A small helical protein must hold on to a site on a carboxymuconolactone decarboxylase family protein from Caulobacter, where prolines and other nonpolar side chains lie among charged groups and exposed backbone. Covering the nonpolar surface releases water, but any polar group buried along the way needs a new partner.

The target's sequence is MEFSLHNWTTAPADSRAALKRVGEELGYVPALLAQMAESPPVLEAYGTLSAIFRRSSLTPIEQQIVLLAVSVENASHYCTPAHAIRARAASLDEAAVTAIRRGRPLPDARQEALRRLTVQMVRKHGTVSESELDAFVTAGFTRANILEIILAVGLKTLSNYVAFVAKTPLDPPMVAEAFAAGRPCA

The starting binder, a three-helix minibinder of 65 residues, is MKLYSKEELKKIAYENTKFLAKEYDIDIDSEEFKQMYDYILKMLEKQGGFVNFPPKKLFKILEYI

Backbone model:
Amino acid sequence: MEFSLHNWTTAPADSRAALKRVGEELGYVPALLAQMAESPPVLEAYGTLSAIFRRSSLTPIEQQIVLLAVSVENASHYCTPAHAIRARAASLDEAAVTAIRRGRPLPDARQEALRRLTVQMVRKHGTVSESELDAFVTAGFTRANILEIILAVGLKTLSNYVAFVAKTPLDPPMVAEAFAAGRPCA
Amino acid sequence: MKLYSKEELKKIAYENTKFLAKEYDIDIDSEEFKQMYDYILKMLEKQGGFVNFPPKKLFKILEYI
Repeated sequence: MEFSLHNWTTAPADSRAALKRVGEELGYVPALLAQMAESPPVLEAYGTLSAIFRRSSLTPIEQQIVLLAVSVENASHYCTPAHAIRARAASLDEAAVTAIRRGRPLPDARQEALRRLTVQMVRKHGTVSESELDAFVTAGFTRANILEIILAVGLKTLSNYVAFVAKTPLDPPMVAEAFAAGRPCA
Repeated sequence: MKLYSKEELKKIAYENTKFLAKEYDIDIDSEEFKQMYDYILKMLEKQGGFVNFPPKKLFKILEYI
């Protein structure tokens, strides 16, 4: 089954303004948004949830650890390289990015507590234990941060699943990331 | 909507690929560079009219992902 890479001339009417805004700003429409545009509510939901998550009380580095970890656990071919790049842009070091992508512990104990709870949230479908929650809070996080991880899991499940189902092609910056990881775009 | 010639798209793709190759230490004479260039050109060709995509905008895409 194919999903079209829409632009503002081919998309459903209620997606067109959003795609045009993106195309005018970037000079390019990201493939994920181009495919989500098939459903105006899906495109809107993704943009809205993304904006809300950016306002979370997690730091920019912490937000990227969570988004990358969810995408790795969901095996997203599209979102994993995107969030690896964003994590580096937020100043997460290369060793930490590599560790998250390989499912290995982070050296920083606070960052590792964040990665671990995020991974368990995805693997257990939200049914994390009281001891896992206690360990996370003991590492210095809050109850709000637990809920913000859940928000990120929802947000990235939406984009990870769309990218998989629609077979979303990589955008230019992710292509270079894939080659650097030793994986050509096949 | 502005349509770019194939030669204009090739130039944009080459400039983007060269910038990314530098960022990722990929040799411009390598097979990886050629494969990257071919892929990026194809993605630009799929845009259907809006291709003002200089290297400074490459990582801005990620604000939307």

All structures and binding outcomes here are computed, not measured. Each variant carries swaps in the binder and is compared with the template, the best design up to that point.

The first variant swaps L to Q at position 44, in helix 2, and F to K at position 50, in the following loop. The old residues rest on the target's Y28 and W8, respectively. Compared with the template, it shows a large loss of predicted affinity. Q44 finds no lasting partner and K50 only grazes the target, suggesting that polar side chains are poor substitutes beside these aromatic rings.

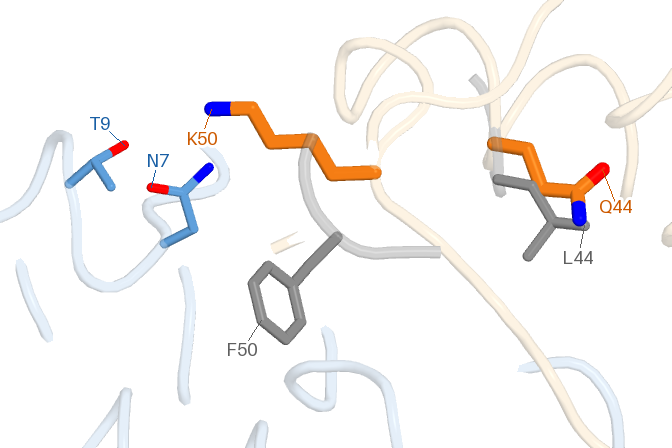
F to K at position 50 and L to Q at position 44 are overlaid near target N7 and T9, with old side chains gray, new ones orange and target residues blue. Only one of the repeated predictions is pictured each time, with dashes for its possible hydrogen bonds; the text goes by what most predictions agree on, which may be fewer bonds.

The next swaps are F to Y at loop position 53, which touches target Y28 and P172, and I to G at position 61, in helix 3, which touches target L26, Y28, D171 and P173. The predicted verdict is an improved binder, and it becomes the template. Y53 keeps the same partners, while G61 makes little contact. Removing bulk may let the binder settle closer, though the added hydroxyl could also contribute.

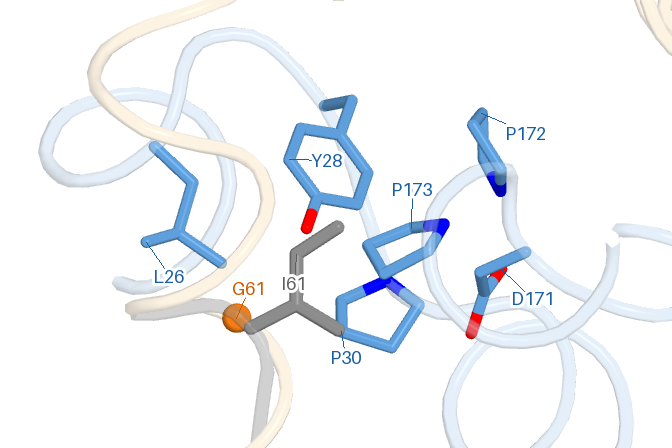
I to G at position 61 is shown with target L26, Y28, D171 and P173.

In helix 1, Y to F at position 24 alters a ring that lies against target A176, E177 and A180 and hydrogen-bonds to E177. With it come V to A at position 51 and N to S at position 52, loop residues that brush target Y28 and, for N52, G27. With these swaps, the target is expected to find the binder a tighter partner, and all three are carried forward. F24 gives up the hydrogen bond but reaches target I85, A51 settles on Y28, and both S52 and Y53 hydrogen-bond to the backbone of target G27. Closer backbone pairing is a plausible cause.

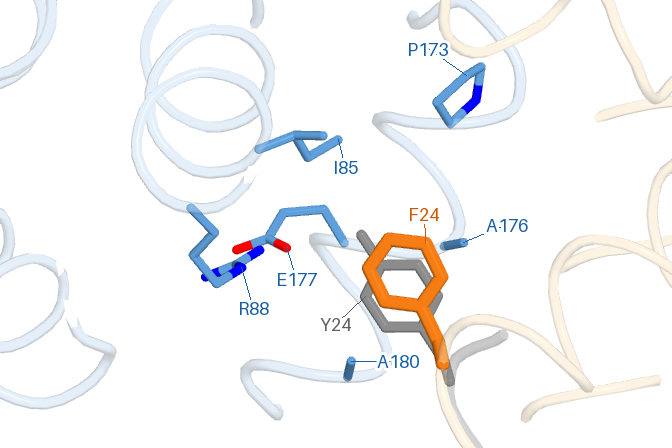
Y to F at position 24 is shown with target I85, A176, E177 and A180.

Another variant combines Y to H at position 53, which meets target G27, Y28 and P172, with F to Y at position 59, in helix 3 against target I85 and P173. Predicted binding goes down sharply. Y59 retains its partners while H53 disengages, so the smaller, more polar ring is the likelier cause.

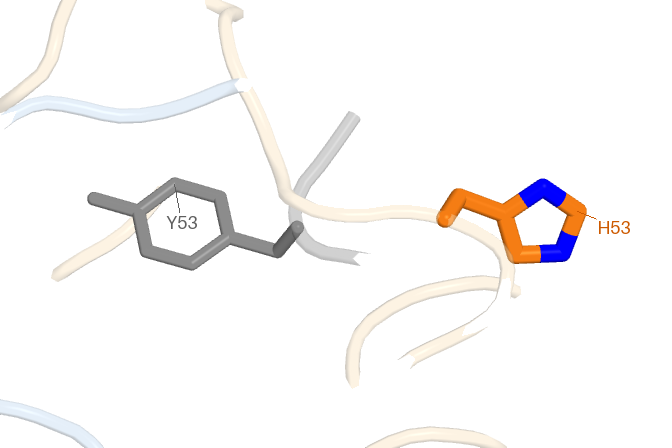
Y to H at position 53 is shown as an overlay, with no target residue near enough to draw.

F to Y at position 24 restores the hydroxyl near target I85 and E177. It is joined by M to A at position 43, on target P169 and P172, and L to Y at position 62, among target A82, I85, R86, P173 and M174. Together they give a severely compromised modelled affinity. Y24 regains E177 but loses I85, A43 no longer reaches the prolines, and Y62 keeps only I85 and R86. Nonpolar cover thins in several places, which probably outweighs the recovered hydrogen bond.

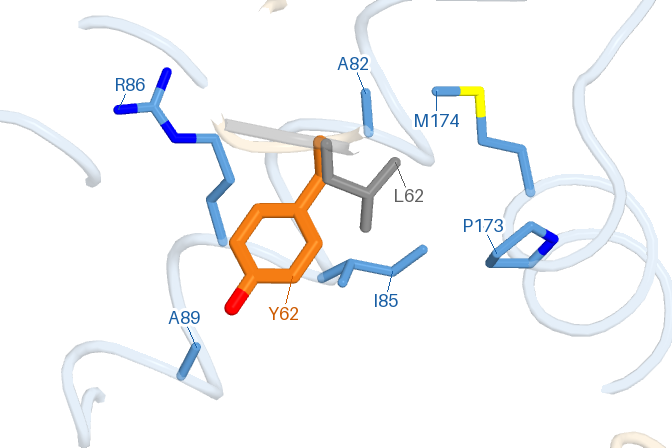
L to Y at position 62 is shown with target A82, I85, R86, P173 and M174.

Y to G at position 53 removes the ring from target Y28 and P172, alongside Y to K at position 64 and I to E at position 65. Binder Y64 covers target V22, L26 and L33 and hydrogen-bonds to E25; the terminal I65 lies against target L32, Y78 and A82. Relative to the template, predicted affinity falls steeply. The variant cannot be placed reliably, perhaps because so much hydrophobic surface is removed or replaced with charge.

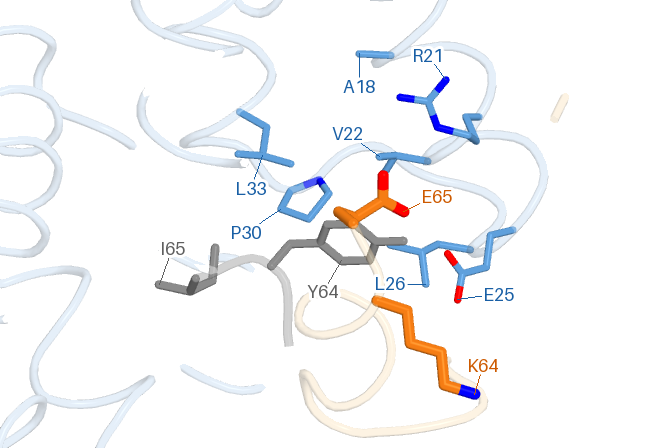
Y to K at position 64 and I to E at position 65 are laid onto the template's pose near target V22, E25, L26 and L33.

At opposite ends of the binder come M to H at position 1, which touches target N7, W8 and T9, and E to Y at position 63, which skims target R54 and R86. The computed verdict is a badly impaired binder. H1 lets go, Y63 meets target A89, and the binder sits differently. Either a lost anchor or the new ring could drive that movement.

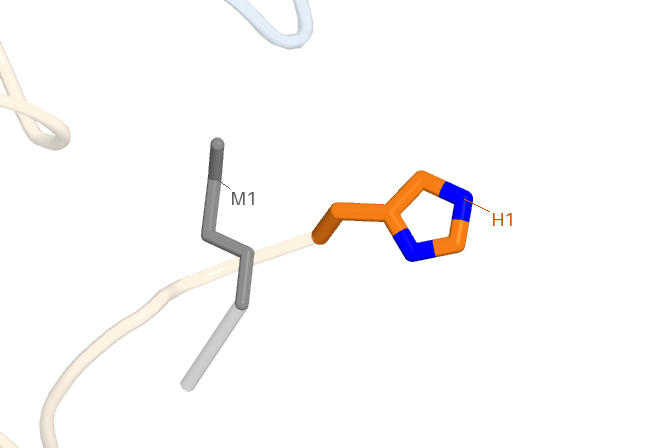
M to H at position 1 is shown as an overlay, with no target residue in range.

K to R at position 46, in helix 2, and F to T at position 50 replace residues that now only brush target L5 and N7, respectively. The target is predicted to find this an essentially unchanged partner, so the template stays. R46 lies against L5 and P169, and T50 remains peripheral. Binder I40 and M43 lose contact with target V175 and P172, respectively, which may offset the gain.

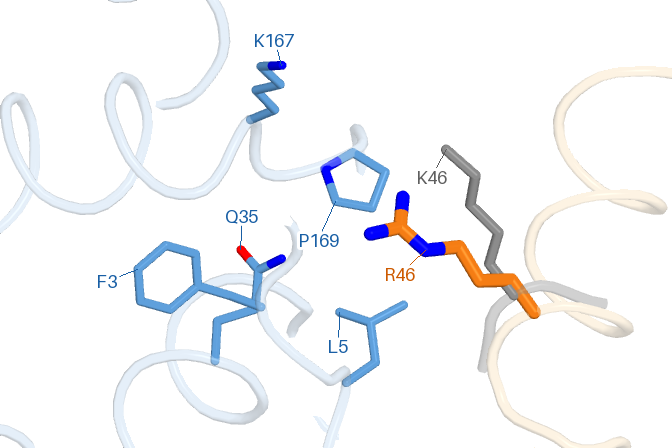
K to R at position 46 is shown with target F3, L5 and P169.

N to S at position 16, in helix 1 at the edge of target P172, accompanies Y to V at position 64 and I to T at position 65, whose old side chains cover the target around L26 and L32. Modelled binding goes down. S16 makes no lasting contact, V64 touches only target P30 and L33, and T65 meets P30 and Y78 but leaves L32 and A82. The shorter side chains seem to underfill this region.

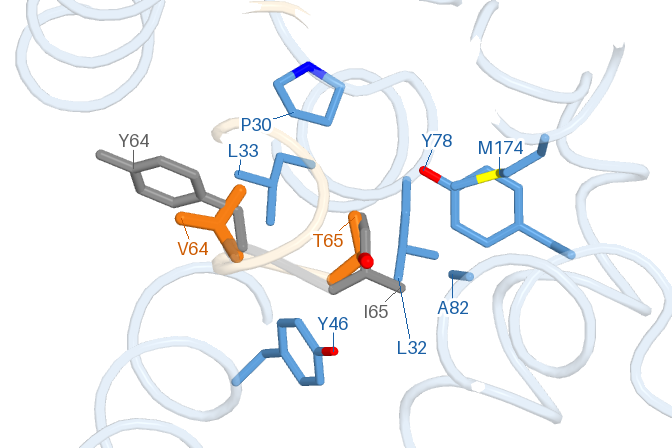
Y to V at position 64 and I to T at position 65 are shown with target P30, L32, L33 and Y78.

Within helix 2, Y to H at position 39 is paired with I to A at position 40. Y39 touches target L170, V175 and C185 and hydrogen-bonds to the L170 backbone, while I40 touches target P172 and V175. Introduced together, they compromise the predicted affinity. H39 preserves the hydrogen bond but otherwise rests only on V175, and A40 scarcely reaches P172. The bond apparently cannot make up for lost packing.

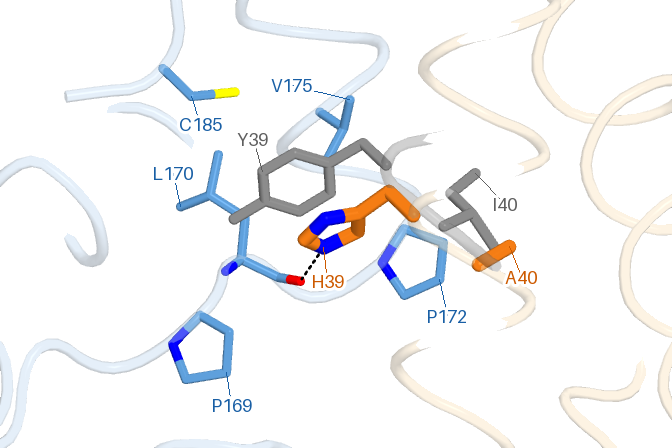
Y to H at position 39 and I to A at position 40 are shown with target L170, P172, V175 and C185.

The next variant has Q to Y at position 35, on target F179; S to Y at position 52, bonded to target G27; and G to W at position 61, just touching target L26, Y28 and P30. Against the template, it shows a large computed loss of affinity. Y35 adds target V175, Y52 retains the backbone pairing, and W61 reaches target Y28, A82, P173 and M174. Yet binder L20 and F24 lose target A176 and I85, respectively, so the added bulk may pry helix 1 away.

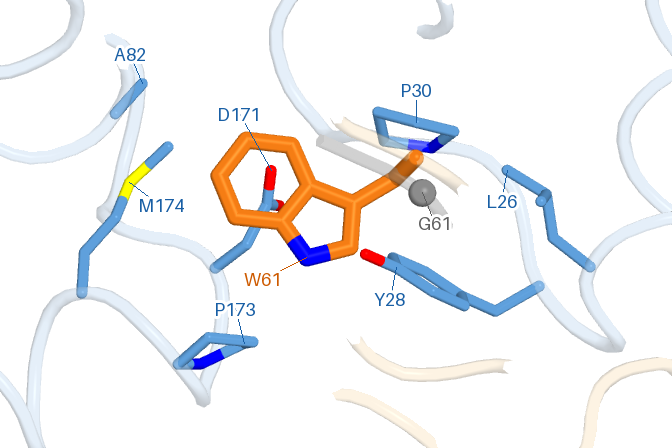
G to W at position 61 is shown with target Y28, A82, P173 and M174.

M to Y at position 1, beside target W8, comes with L to S at position 20, on target P172, P173 and A176, and I to N at position 65, on target L32, Y78 and A82. The predicted verdict is a severely impaired binder. No dependable arrangement emerges, plausibly because two aliphatic anchors turn polar at once.

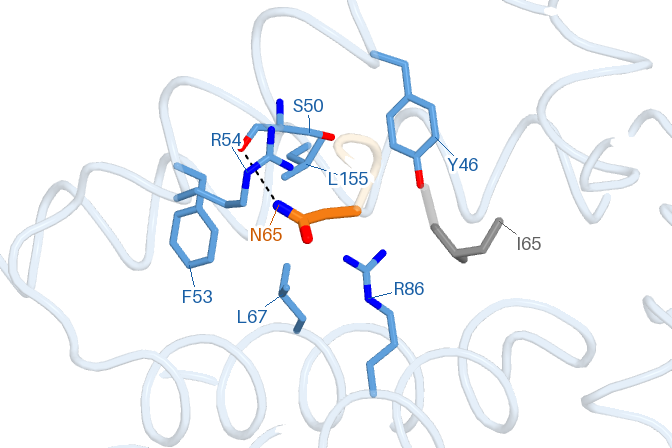
I to N at position 65 is shown with target Y46, R54 and R86.

D to N at loop position 29 and K to Q at position 34, in helix 2, neutralize residues that have no regular partner on the target. With these, the target is expected to find the binder about as tight a partner as before, and the template is retained. Neither amide engages it, consistent with positions that face solvent.

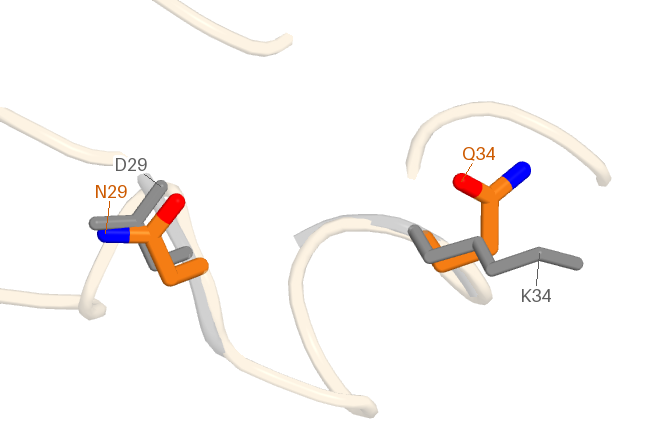
D to N at position 29 and K to Q at position 34 are shown, with no target residue close by.

M to T at position 43, over target P169 and P172, is combined with K to R at position 46, at the fringe of target L5. Predicted binding goes up, and this becomes the template. T43 keeps P169, while R46 forms a salt bridge with target E2, hydrogen-bonds to the F3 backbone and lies along L5. Binder F50 also gains target W8 and V29. Since arginine brought no net gain in its earlier pairing, the shorter neighbour at 43 may help it reach these partners.

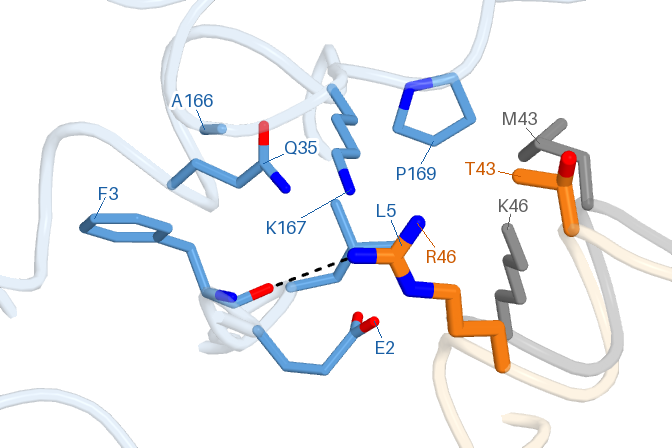
M to T at position 43 and K to R at position 46 are shown with target E2, F3, L5 and P169.

L to Y at position 62, now against target I85, R86 and M174, returns with I to A at position 65, against target L32, Y78 and A82. The pair gives a greatly compromised predicted affinity. Y62 keeps its partners and adds P173, whereas A65 holds on through backbone hydrogen bonds alone. The vacated hydrophobic patch is a likely cause, although tyrosine at 62 has now appeared in two weakened variants.

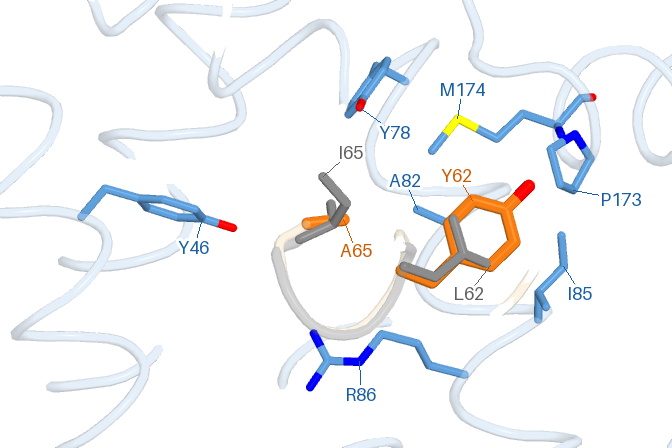
L to Y at position 62 and I to A at position 65 are shown with target Y78, A82, I85 and R86.

N to H at position 16, near target P172, joins Y to E at position 39 and F to R at position 50. Y39 spans target P169, L170, V175 and C185, and F50 covers target N7, W8, Y28 and V29. Compared with the template, modelled affinity drops steeply. H16 is unengaged, E39 keeps only V175, R50 hardly touches the target, and binder R46 loses its salt bridge. Charged groups appear ill suited to these largely nonpolar surfaces.

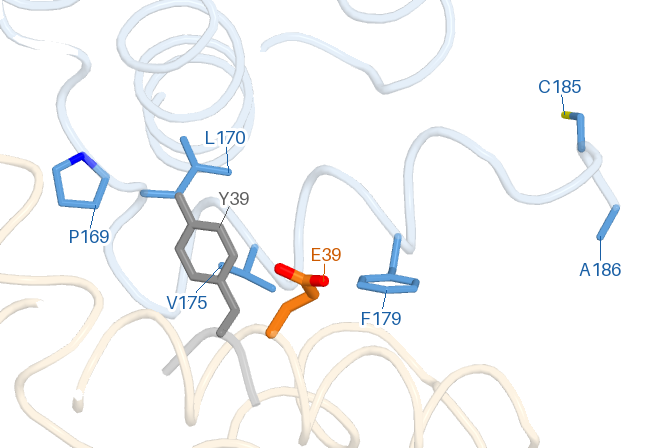
Y to E at position 39 is shown with target P169, L170, V175 and C185.

L to K at position 20, F to Y at position 24 and L to F at position 58 surround one stretch of the target. Binder L20 and L58 both touch target P172 and P173, L58 also meets Y28, and F24 lies on I85 and A176. The computed verdict is a greatly impaired binder, whose placement is uncertain. The starting design accommodates Y24, so a buried charge at 20 or crowding at 58 seems more likely responsible.

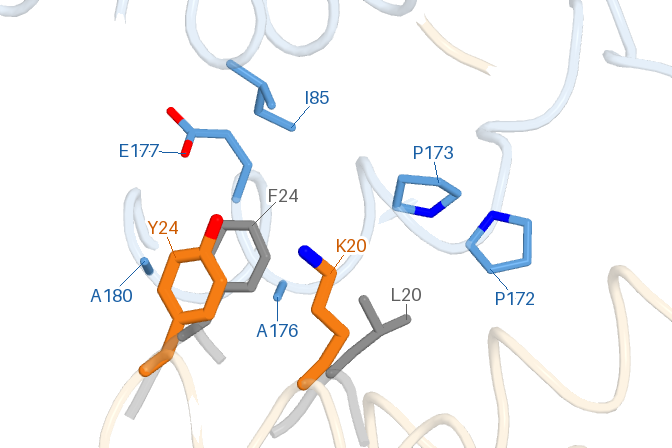
L to K at position 20 and F to Y at position 24 are shown with target I85, P172, P173 and A176.

Y to F at position 39 removes the hydroxyl from a residue bonded to the target's L170 backbone, while F to Y at position 50 adds one near target W8, Y28 and V29. The target is predicted to find this a looser partner. F39 retains L170 and V175 but loses the hydrogen bond, and Y50 touches only N7. The hydroxyl seems useful at 39 and unhelpful at 50, though the effects are not separated.

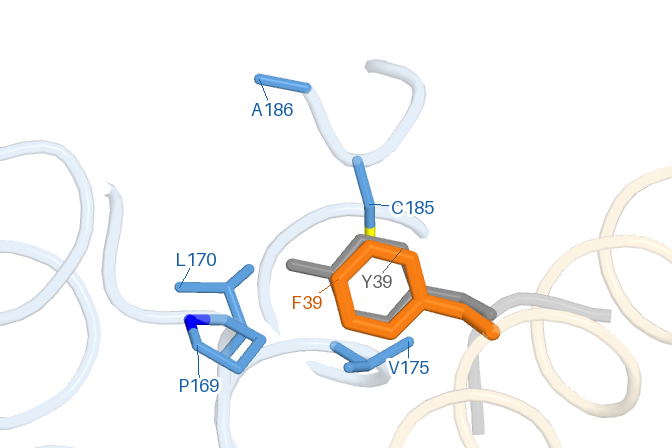
Y to F at position 39 is shown with target P169, L170, V175 and C185.

The best design overall carries F24, T43, R46, A51, S52, Y53 and G61. It is predicted to bind far better than the start, with a confidently modelled interface.

Its sequence is MKLYSKEELKKIAYENTKFLAKEFDIDIDSEEFKQMYDYILKTLERQGGFASYPPKKLFKGLEYI

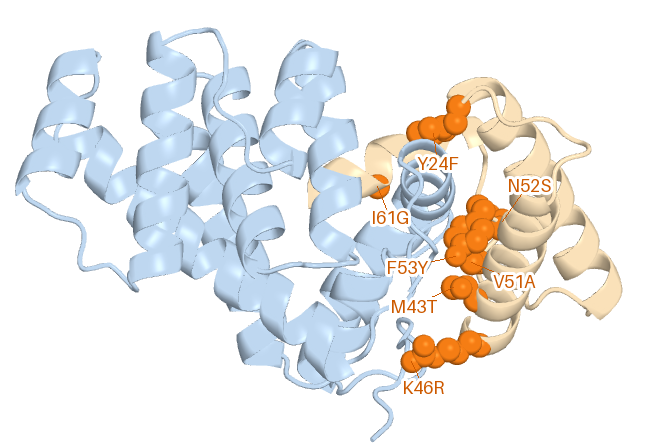
The final complex is shown with the target pale blue, the binder pale orange and side chains that differ from the start as orange spheres.

The predictions favor nonpolar cover for the target's stretch from P169 to A180, supplied by binder L20, F24, M36, I40, L58, F59 and L62. They also favor a large aromatic at binder position 53, phenylalanine at 50 by target W8, and full-sized Y64 and I65 over the target's L26, L32 and Y78. Polar groups do best with a defined partner: binder Y39 with the target's L170 backbone, S52 with the G27 backbone, and R46, alongside T43, with E2. Small residues appear to suit binder positions 51, 52 and 61, while 29 and 34 tolerate neutral amides. Because the swaps came in groups, these assignments remain inferences, but the predictions argue against charging or shortening the hydrophobic anchors, replacing binder M1, and adding bulk where the two chains come closest.